# Reshaping a minibinder against a Bradyrhizobium esterase

A tryptophan sits on a helix of the PHB depolymerase family esterase from Bradyrhizobium sp., near a set of largely nonpolar strands. The starting design, a 66-residue minibinder, met this site with a strand and a helix of its own.

Target sequence: MELPVSLAENVDYLKRLRELSGFAGFGERARTLRPPRSPLKETEQFGANPGELKMLSYVPTNRQPSPALVVVLHGCGQTAAGYDLGAGWSTLARHYGFALLMPEQTRANNVSTCFNWFRPDDVARDHGEAGSIRQMIARMVADYHIDKRRIFITGLSAGGAMTAAMLANYPELFAAGAIIAGLPFGVA

Starting binder: MRYRLRIGDEEREFELDDAPVTLVFRRGDELFILVFRPNVEVDPEEIIALLKASGLRPEDIEFEEI

Modelled complex:
């Protein structure tokens, strides 16, 4: 039980298991473990990046000419690609035809890869991480003609706390948002 | 506009008018918080997609304009 599931998030470990496993795996999920790949693409230059975040996105080819945008903020210990694969965000984007934006925290900014929701400089309008996310949204709107009335945001844990900050700082921008918070809520 | 939202066993009716709406649902040891800005009209299917992507199962969600 504890083997492939708990280590599925560690691509390097899975690669070693693949090299060693010349036999059928374990249980019903015991086929050859090959990590699925997220279709997210990185945009390295998107505008001002005061929070030094990474911009990852996925825009399905079957989209409407002016699609909705969903912004997704991962939790601590996650990457954008890992959260996409775990929650199925890009699959939903393809199914519903919306554009997907997944800002990603780096260890250089936060050793646990948490969005820095507790730092005033990172949550103030147009500053830090909030500013970076705002710039990414502007880039998506420009590149894909996003319907500005249908921009949504969601986030998990620390990403949920940053979601709350974005909703508060940009009340004109988002139509709705969803926050997933544990107890105690991301306060540490 | 007036809406009905069910998440699991909890149901809320609310209006999206000139004030923001915040709905709080408990999911085990997690809180699920849904926020709508004032004066917004939403497509129920887009909100359902947001909820599914936020970790809710399809059978646990009903959202409709009433």
């Amino acid at each position: 039980m504890e083997l492939p599931v708990s280590l599925a998030e560690n691509v390097d470990y899975l690669k070693r298991l693949r090299e060693l496993s010349g036999f059928a795996g374990f249980g019903e999920r015991a086929r050859t473990l090959r990590p699925p790949r997220s279709p997210l693409k990185e945009t390295e230059q998107f505008g001002a990046n005061p929070g030094e975040l990474k911009m990852l996105s996925y825009v399905p080819t079957n989209r409407q000419p002016s699609p909705a945008l969903v912004v997704v903020l991962h939790g601590c210990g996650q990457t954008a690609a890992g959260y996409d694969l775990g929650a199925g965000w890009s699959t939903l984007a393809r199914h519903y035809g919306f554009a997907l934006l997944m800002p990603e925290q780096t260890r250089a900014n936060n050793v646990s890869t948490c969005f820095n929701w507790f730092r005033p400089d990172d949550v103030a309008r147009d500053h830090g991480e909030a500013g970076s996310i705002r710039q990414m949204i502007a880039r998506m709107v420009a590149d894909y003609h996003i319907d500005k009335r249908r921009i949504f945001i969601t986030g998990l844990s620390a990403g949920g706390a940053m979601t709350a900050a974005m909703l508060a700082n940009y009340p004109e921008l988002f139509a709705a948002g969803a926050i997933i918070a544990g107890l105690p809520f991301g306060v540490a | 506009m007036r809406y009905r939202l069910r998440i699991g066993d909890e149901e809320r009716e609310f209006e999206l008018d000139d004030a923001p709406v915040t709905l709080v649902f408990r999911r085990g040891d997690e809180l699920f918080i849904l926020v709508f800005r004032p004066n917004v009209e939403v497509d129920p299917e887009e909100i359902i997609a947001l909820l599914k992507a936020s970790g809710l199962r399809p059978e646990d969600i009903e959202f409709e304009e009433i």

The structures were computed, and every verdict on binding is a prediction from the modeled interface, not a measurement.

Binder residues 29 to 37 formed a ladder of backbone hydrogen bonds with target residues 175 to 183, while the binder's helix lay against target W89, Y96, F152 and T154. Each trial modified the baseline, meaning the best design so far, and was compared with it.

## Trial 1: K52H

K52H was expected to give a stronger binder and became the baseline. On the binder's helix, lysine had hydrogen-bonded to target Y96, whereas histidine rested against target L92. A compact ring may suit that nonpolar neighbor better than a flexible, charged chain.

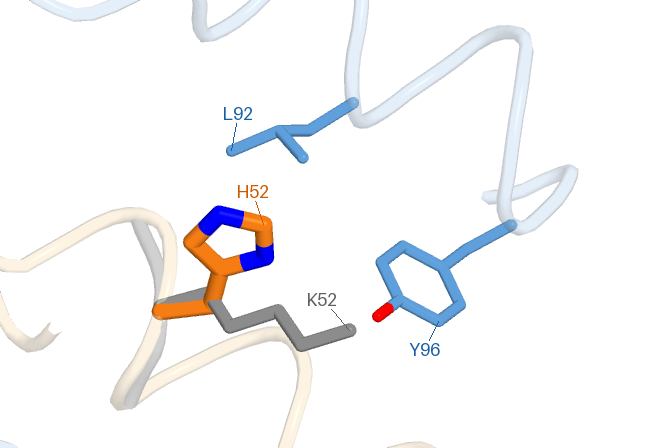
K52H, with the old binder overlaid on the new pose, the old side chain gray, the new one orange, and target L92 and Y96 blue. Here and below, any dashes link polar atoms that lie close in one sampled model; the text goes by what most predictions agree on, which may be fewer bonds.

## Trial 2: E41P/E45S

With E41P/E45S, the prediction was a weaker binder, so the baseline stood. Loop position 41 had no lasting target contact in either form, and helix position 45 only grazed target Y96 throughout. The contacts did not explain the loss.

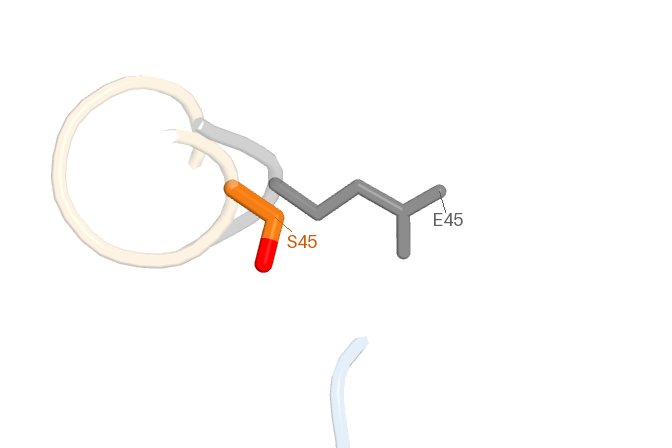
E45S, with no target residue close enough to draw.

## Trial 3: T22I/A49V/L50M

T22I/A49V/L50M was expected to weaken binding and was dropped. In the helix, V49 added target L92 to its Y96 contact, while M50 gained target W89 and G177 but lost F152. Strand position 22 lost only faint contacts. Leaving the F152 ring may have hurt, though no substitution was tested alone.

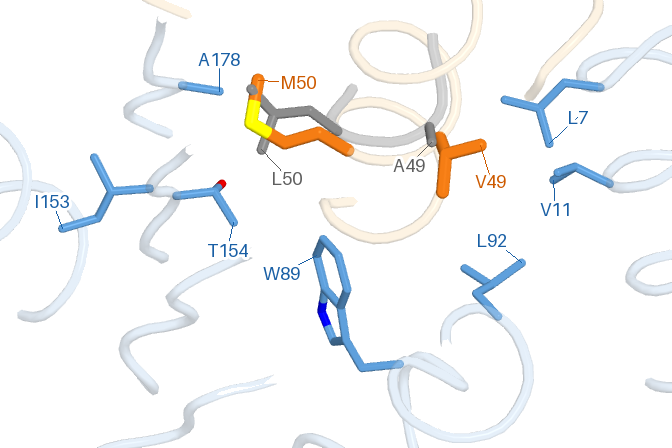
L50M and A49V near target W89, L92, T154 and A178, with the old binder overlaid on the new pose.

## Trial 4: E30L/I48V/A49I/P58E

The E30L/I48V/A49I/P58E variant was expected to be a stronger binder, and all four substitutions were kept. Strand position 30 still skimmed target residues 180 to 183, and I49 met target Y96 as alanine had. Binder V48 and E58 held no steady contacts. More hydrocarbon at positions 30 and 49 plausibly suited their surroundings, but the contacts hardly changed.

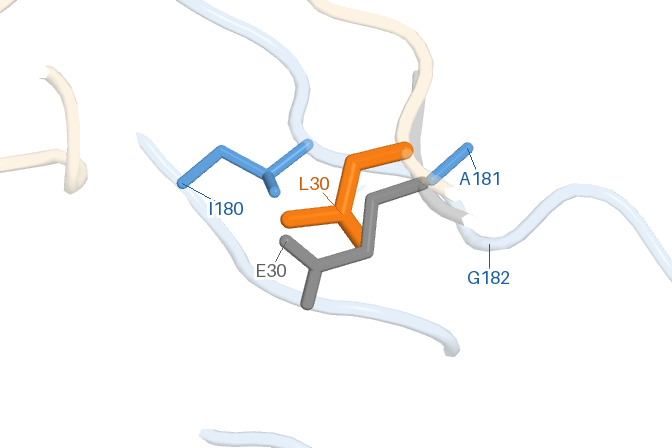
E30L beside target I180, A181 and G182.

## Trial 5: V35T/R37W/A53W

A far weaker binder was expected from V35T/R37W/A53W, which was discarded. The variant could not be placed reliably on the target. In the baseline, binder V35 touched target L167, R37 hydrogen-bonded to the backbone of target E172, and A53 sat against target W89. Added polarity on the strand, a lost loop hydrogen bond or crowding at the helix could each have contributed.

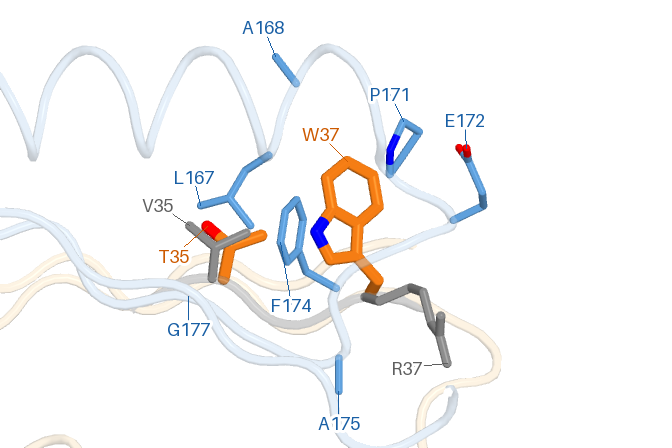
R37W and V35T overlaid on the earlier pose, near target L167, E172, F174 and A175.

## Trial 6: R26F/F36M/E45K/L56A

R26F/F36M/E45K/L56A lowered predicted binding sharply and was not kept. On the binder's strands, position 26 lost its contact with target L183, and M36 only brushed target A176, where phenylalanine had packed. Binder V40 also left target A175, and positions 45 and 56 lost marginal contacts. New packing between binder L31 and target A181 apparently could not compensate.

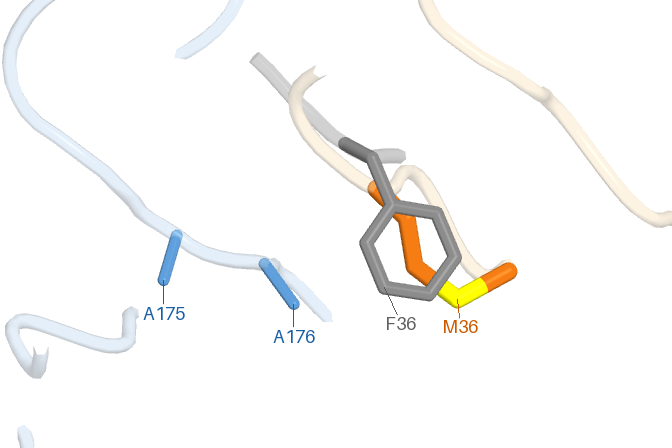
F36M beside target A175 and A176.

## Trial 7: I49K/H52Y/A53I

The design carrying I49K/H52Y/A53I was expected to be a much weaker binder, leaving the baseline unchanged. No trustworthy pose emerged, so its contacts were unknown. Binder I49 had lain against target Y96 and A53 against target W89, suggesting that this helix face tolerated the added charge or bulk poorly.

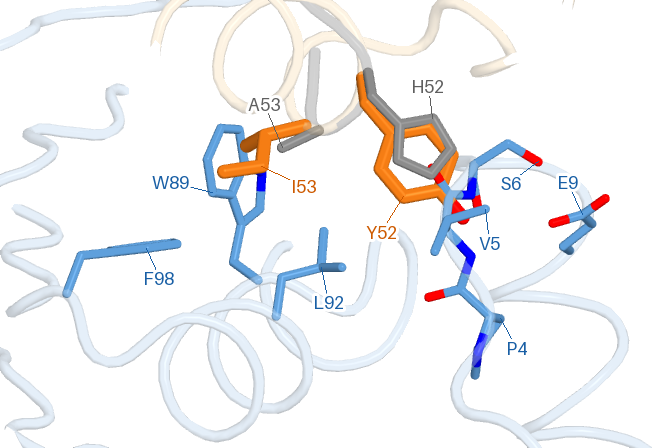
A53I and H52Y overlaid on the earlier pose, near target S6, W89, L92 and F98.

## Trial 8: E41P/D43T

E41P/D43T produced a new baseline, expected to be a stronger binder. Neither loop position engaged the target before or after, but the pose shifted. Binder E45 settled against target Y96 and I49 reached target V70 and L92, while S54 lost its hydrogen bond to target T154. The loop may have acted indirectly by repositioning the helix. E41P had also appeared in trial 2, so its partner substitution or the background seemed to matter.

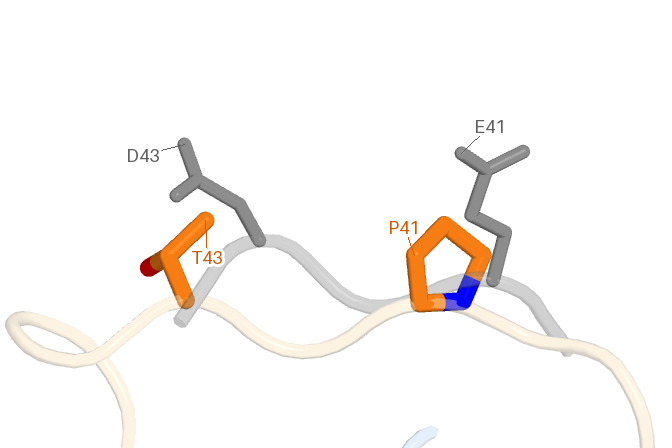
E41P and D43T, with no target residue within drawing range.

## Trial 9: F32I/A53S/S54G

Predicted binding strengthened with F32I/A53S/S54G, and the set was carried forward. In another shifted pose, S53 hydrogen-bonded to target Y83 and T154, where alanine had made only glancing contacts. Binder I32 kept the contact with target I180, G54 stayed at that residue's fringe, and L31 lost its packing with target L183. A small hydroxyl pairing with target hydroxyls is a plausible cause, though it was not isolated.

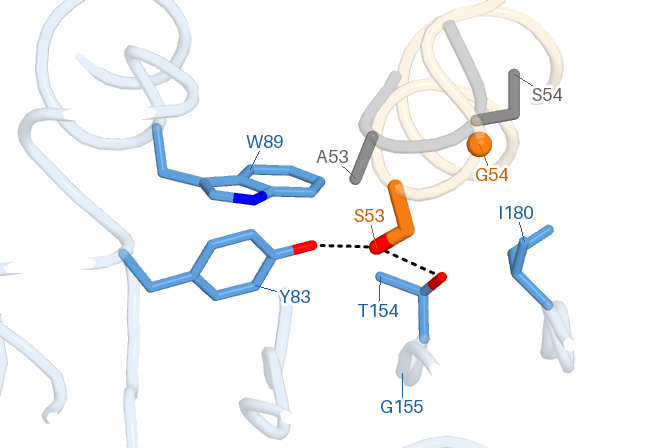
A53S and S54G with target Y83, W89, T154, G155 and I180.

## Trial 10: L30K/R37E

L30K/R37E was expected to make a far weaker binder and was set aside. Binder E37 kept its backbone pairing with target A175 but lost arginine's packing and hydrogen bond with target E172. Glutamate cannot donate that bond and might repel the acidic E172. Binder F36 also slipped off target A176, while position 30 kept its light contacts.

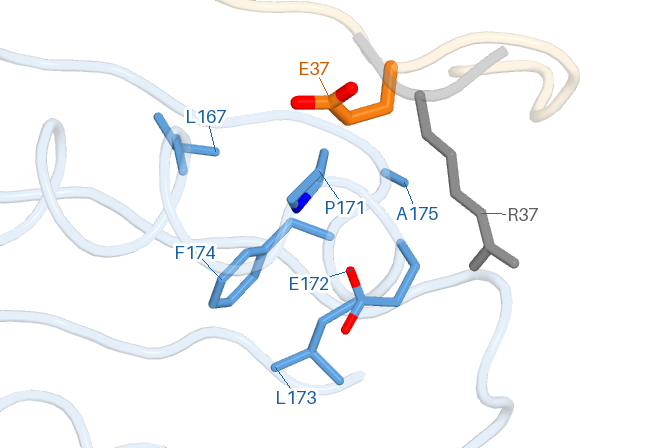
R37E among target P171, E172, F174 and A175.

## Trial 11: F36L/L50I

F36L/L50I was expected to bind more weakly, so the baseline held. Binder I50 retained leucine's partners, but L36 scarcely reached target A176. Elsewhere, binder V42 gained target F152 and I49 lost target L92. As in trial 6, an aliphatic side chain at 36 may have covered the small alanine less well than a ring.

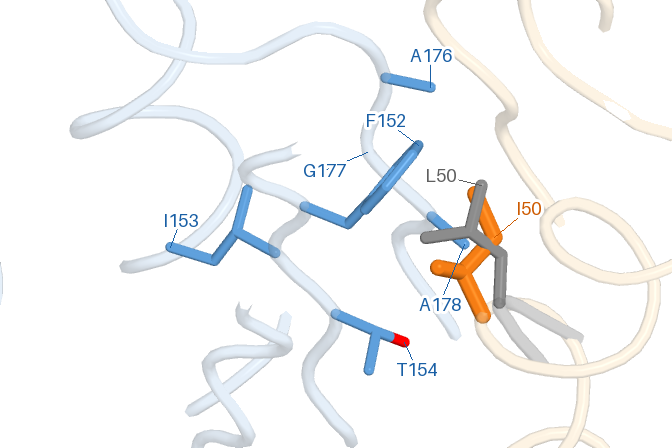
L50I with target F152, T154, A176, G177 and A178.

## Trial 12: H52G/D60K

After H52G/D60K, the design was expected to be a much weaker binder and went no further. By then, H52 hydrogen-bonded to the backbone of target A87 and nestled against target W89 and L92. Glycine lost all of this, and it also tends to destabilize helices. The pose moved, costing binder I32 and I49 some packing. Loop position 60 had hardly touched the target, making H52G the likelier cause.

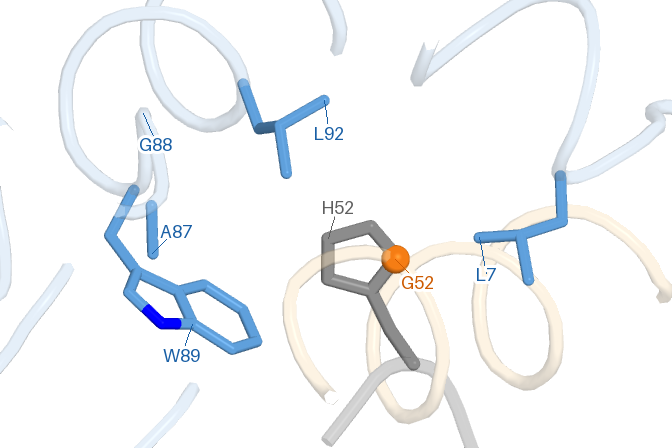
H52G near target A87, G88, W89 and L92.

## Trial 13: D17S

D17S left predicted binding about the same and was not adopted. This loop position had no persistent target contact with either side chain. A salt bridge appeared between binder R57 and target E9, without evident benefit.

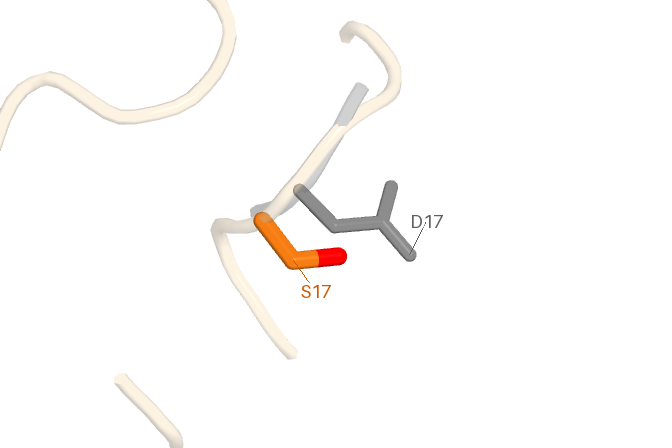
D17S, with no target residue near enough to show.

## Trial 14: F36I/L50M

The expectation for F36I/L50M was a far weaker binder, and the baseline stayed. Position 36 again loosened from target A176, and M50 lost target A178 as the pose shifted. A new hydrogen bond from binder R37 to the backbone of target P171, and contact between binder V42 and target F152, seemingly could not offset the poorer fit over those alanines.

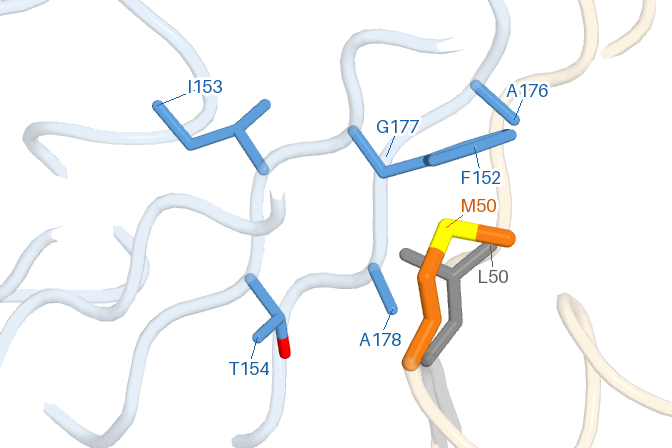
L50M beside target F152, T154, A176 and A178.

## Trial 15: L50Y/L56Q

L50Y/L56Q was expected to weaken binding greatly and was rejected. Y50 lacked leucine's contact with target G177 and its backbone hydrogen bond to target T154, while loop position 56 lost only a faint contact. The helix gained contacts with target Y83 and W89, but binder R37 stopped packing against target E172 and F174. Tyrosine's bulk may have forced this shift.

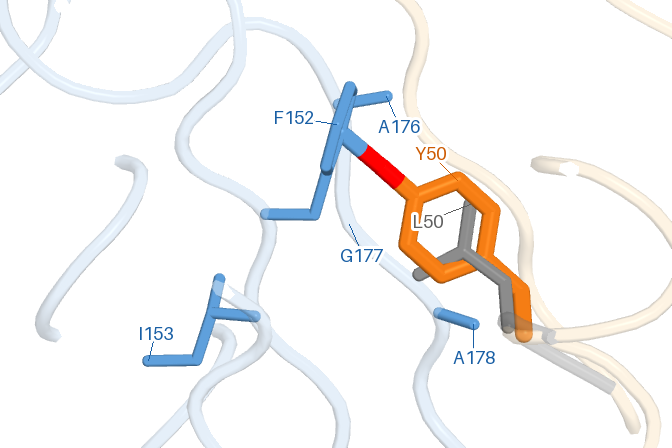
L50Y near target F152, A176, G177 and A178, with the old binder overlaid on the new pose.

## Trial 16: I33T/I61V

The I33T/I61V variant was expected to be a stronger binder and was retained. Threonine, branched like isoleucine and well suited to strands, preserved both the backbone pairing and the packing with target I179. Position 61 stayed off the interface. Binder S53 gained contact with target G155 and lost its hydrogen bond to target Y83. These changes offered no clear reason for the gain.

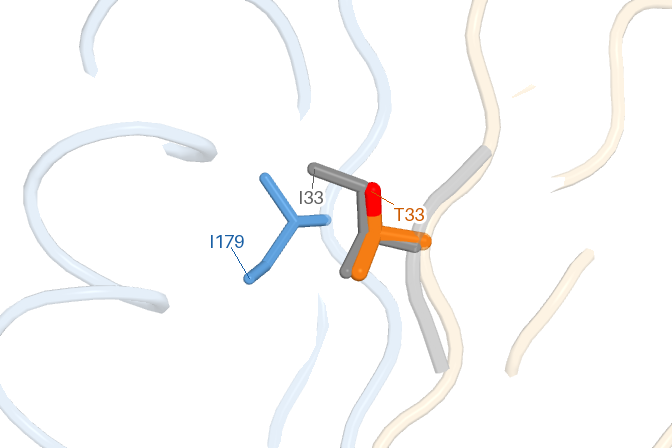
I33T beside target I179.

## The resulting design

The best design came from trial 16 and was expected to be a far stronger binder than the start. It carried E30L/F32I/I33T/E41P/D43T/I48V/A49I/K52H/A53S/S54G/P58E/I61V.

Final binder: MRYRLRIGDEEREFELDDAPVTLVFRRGDLLITLVFRPNVPVTPEEIVILLHSGGLREEDVEFEEI

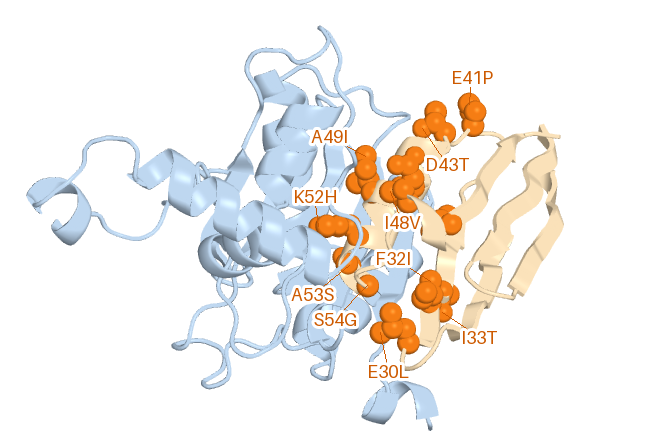
The final complex, with the target pale blue, the binder pale orange and side chains that differ from the start as orange spheres.

## What this target wants

The predictions favor a binder strand paired with the backbone of target residues 175 to 183. Its side chains are mostly nonpolar: L30 and I32 against target I180, L34 against A178, V35 against L167 and F36 over A176. Threonine fits at 33, and arginine at 37 supplies a hydrogen bond to the backbone of target E172.

On the helix, they favor isoleucine at 49 against target V70, Y96 and F98, leucine at 50 over target F152 and A178, histidine at 52 beside target W89 and L92, and a small serine at 53 bonding to target T154. Binder E46, never varied, forms a salt bridge with target R150.

The modeled results argue against replacing F36 or L50, or placing glutamate or tryptophan at 37, lysine at 49, glycine at 52 or bulky residues at 53. Because those substitutions all came in combinations, each warning remains an inference.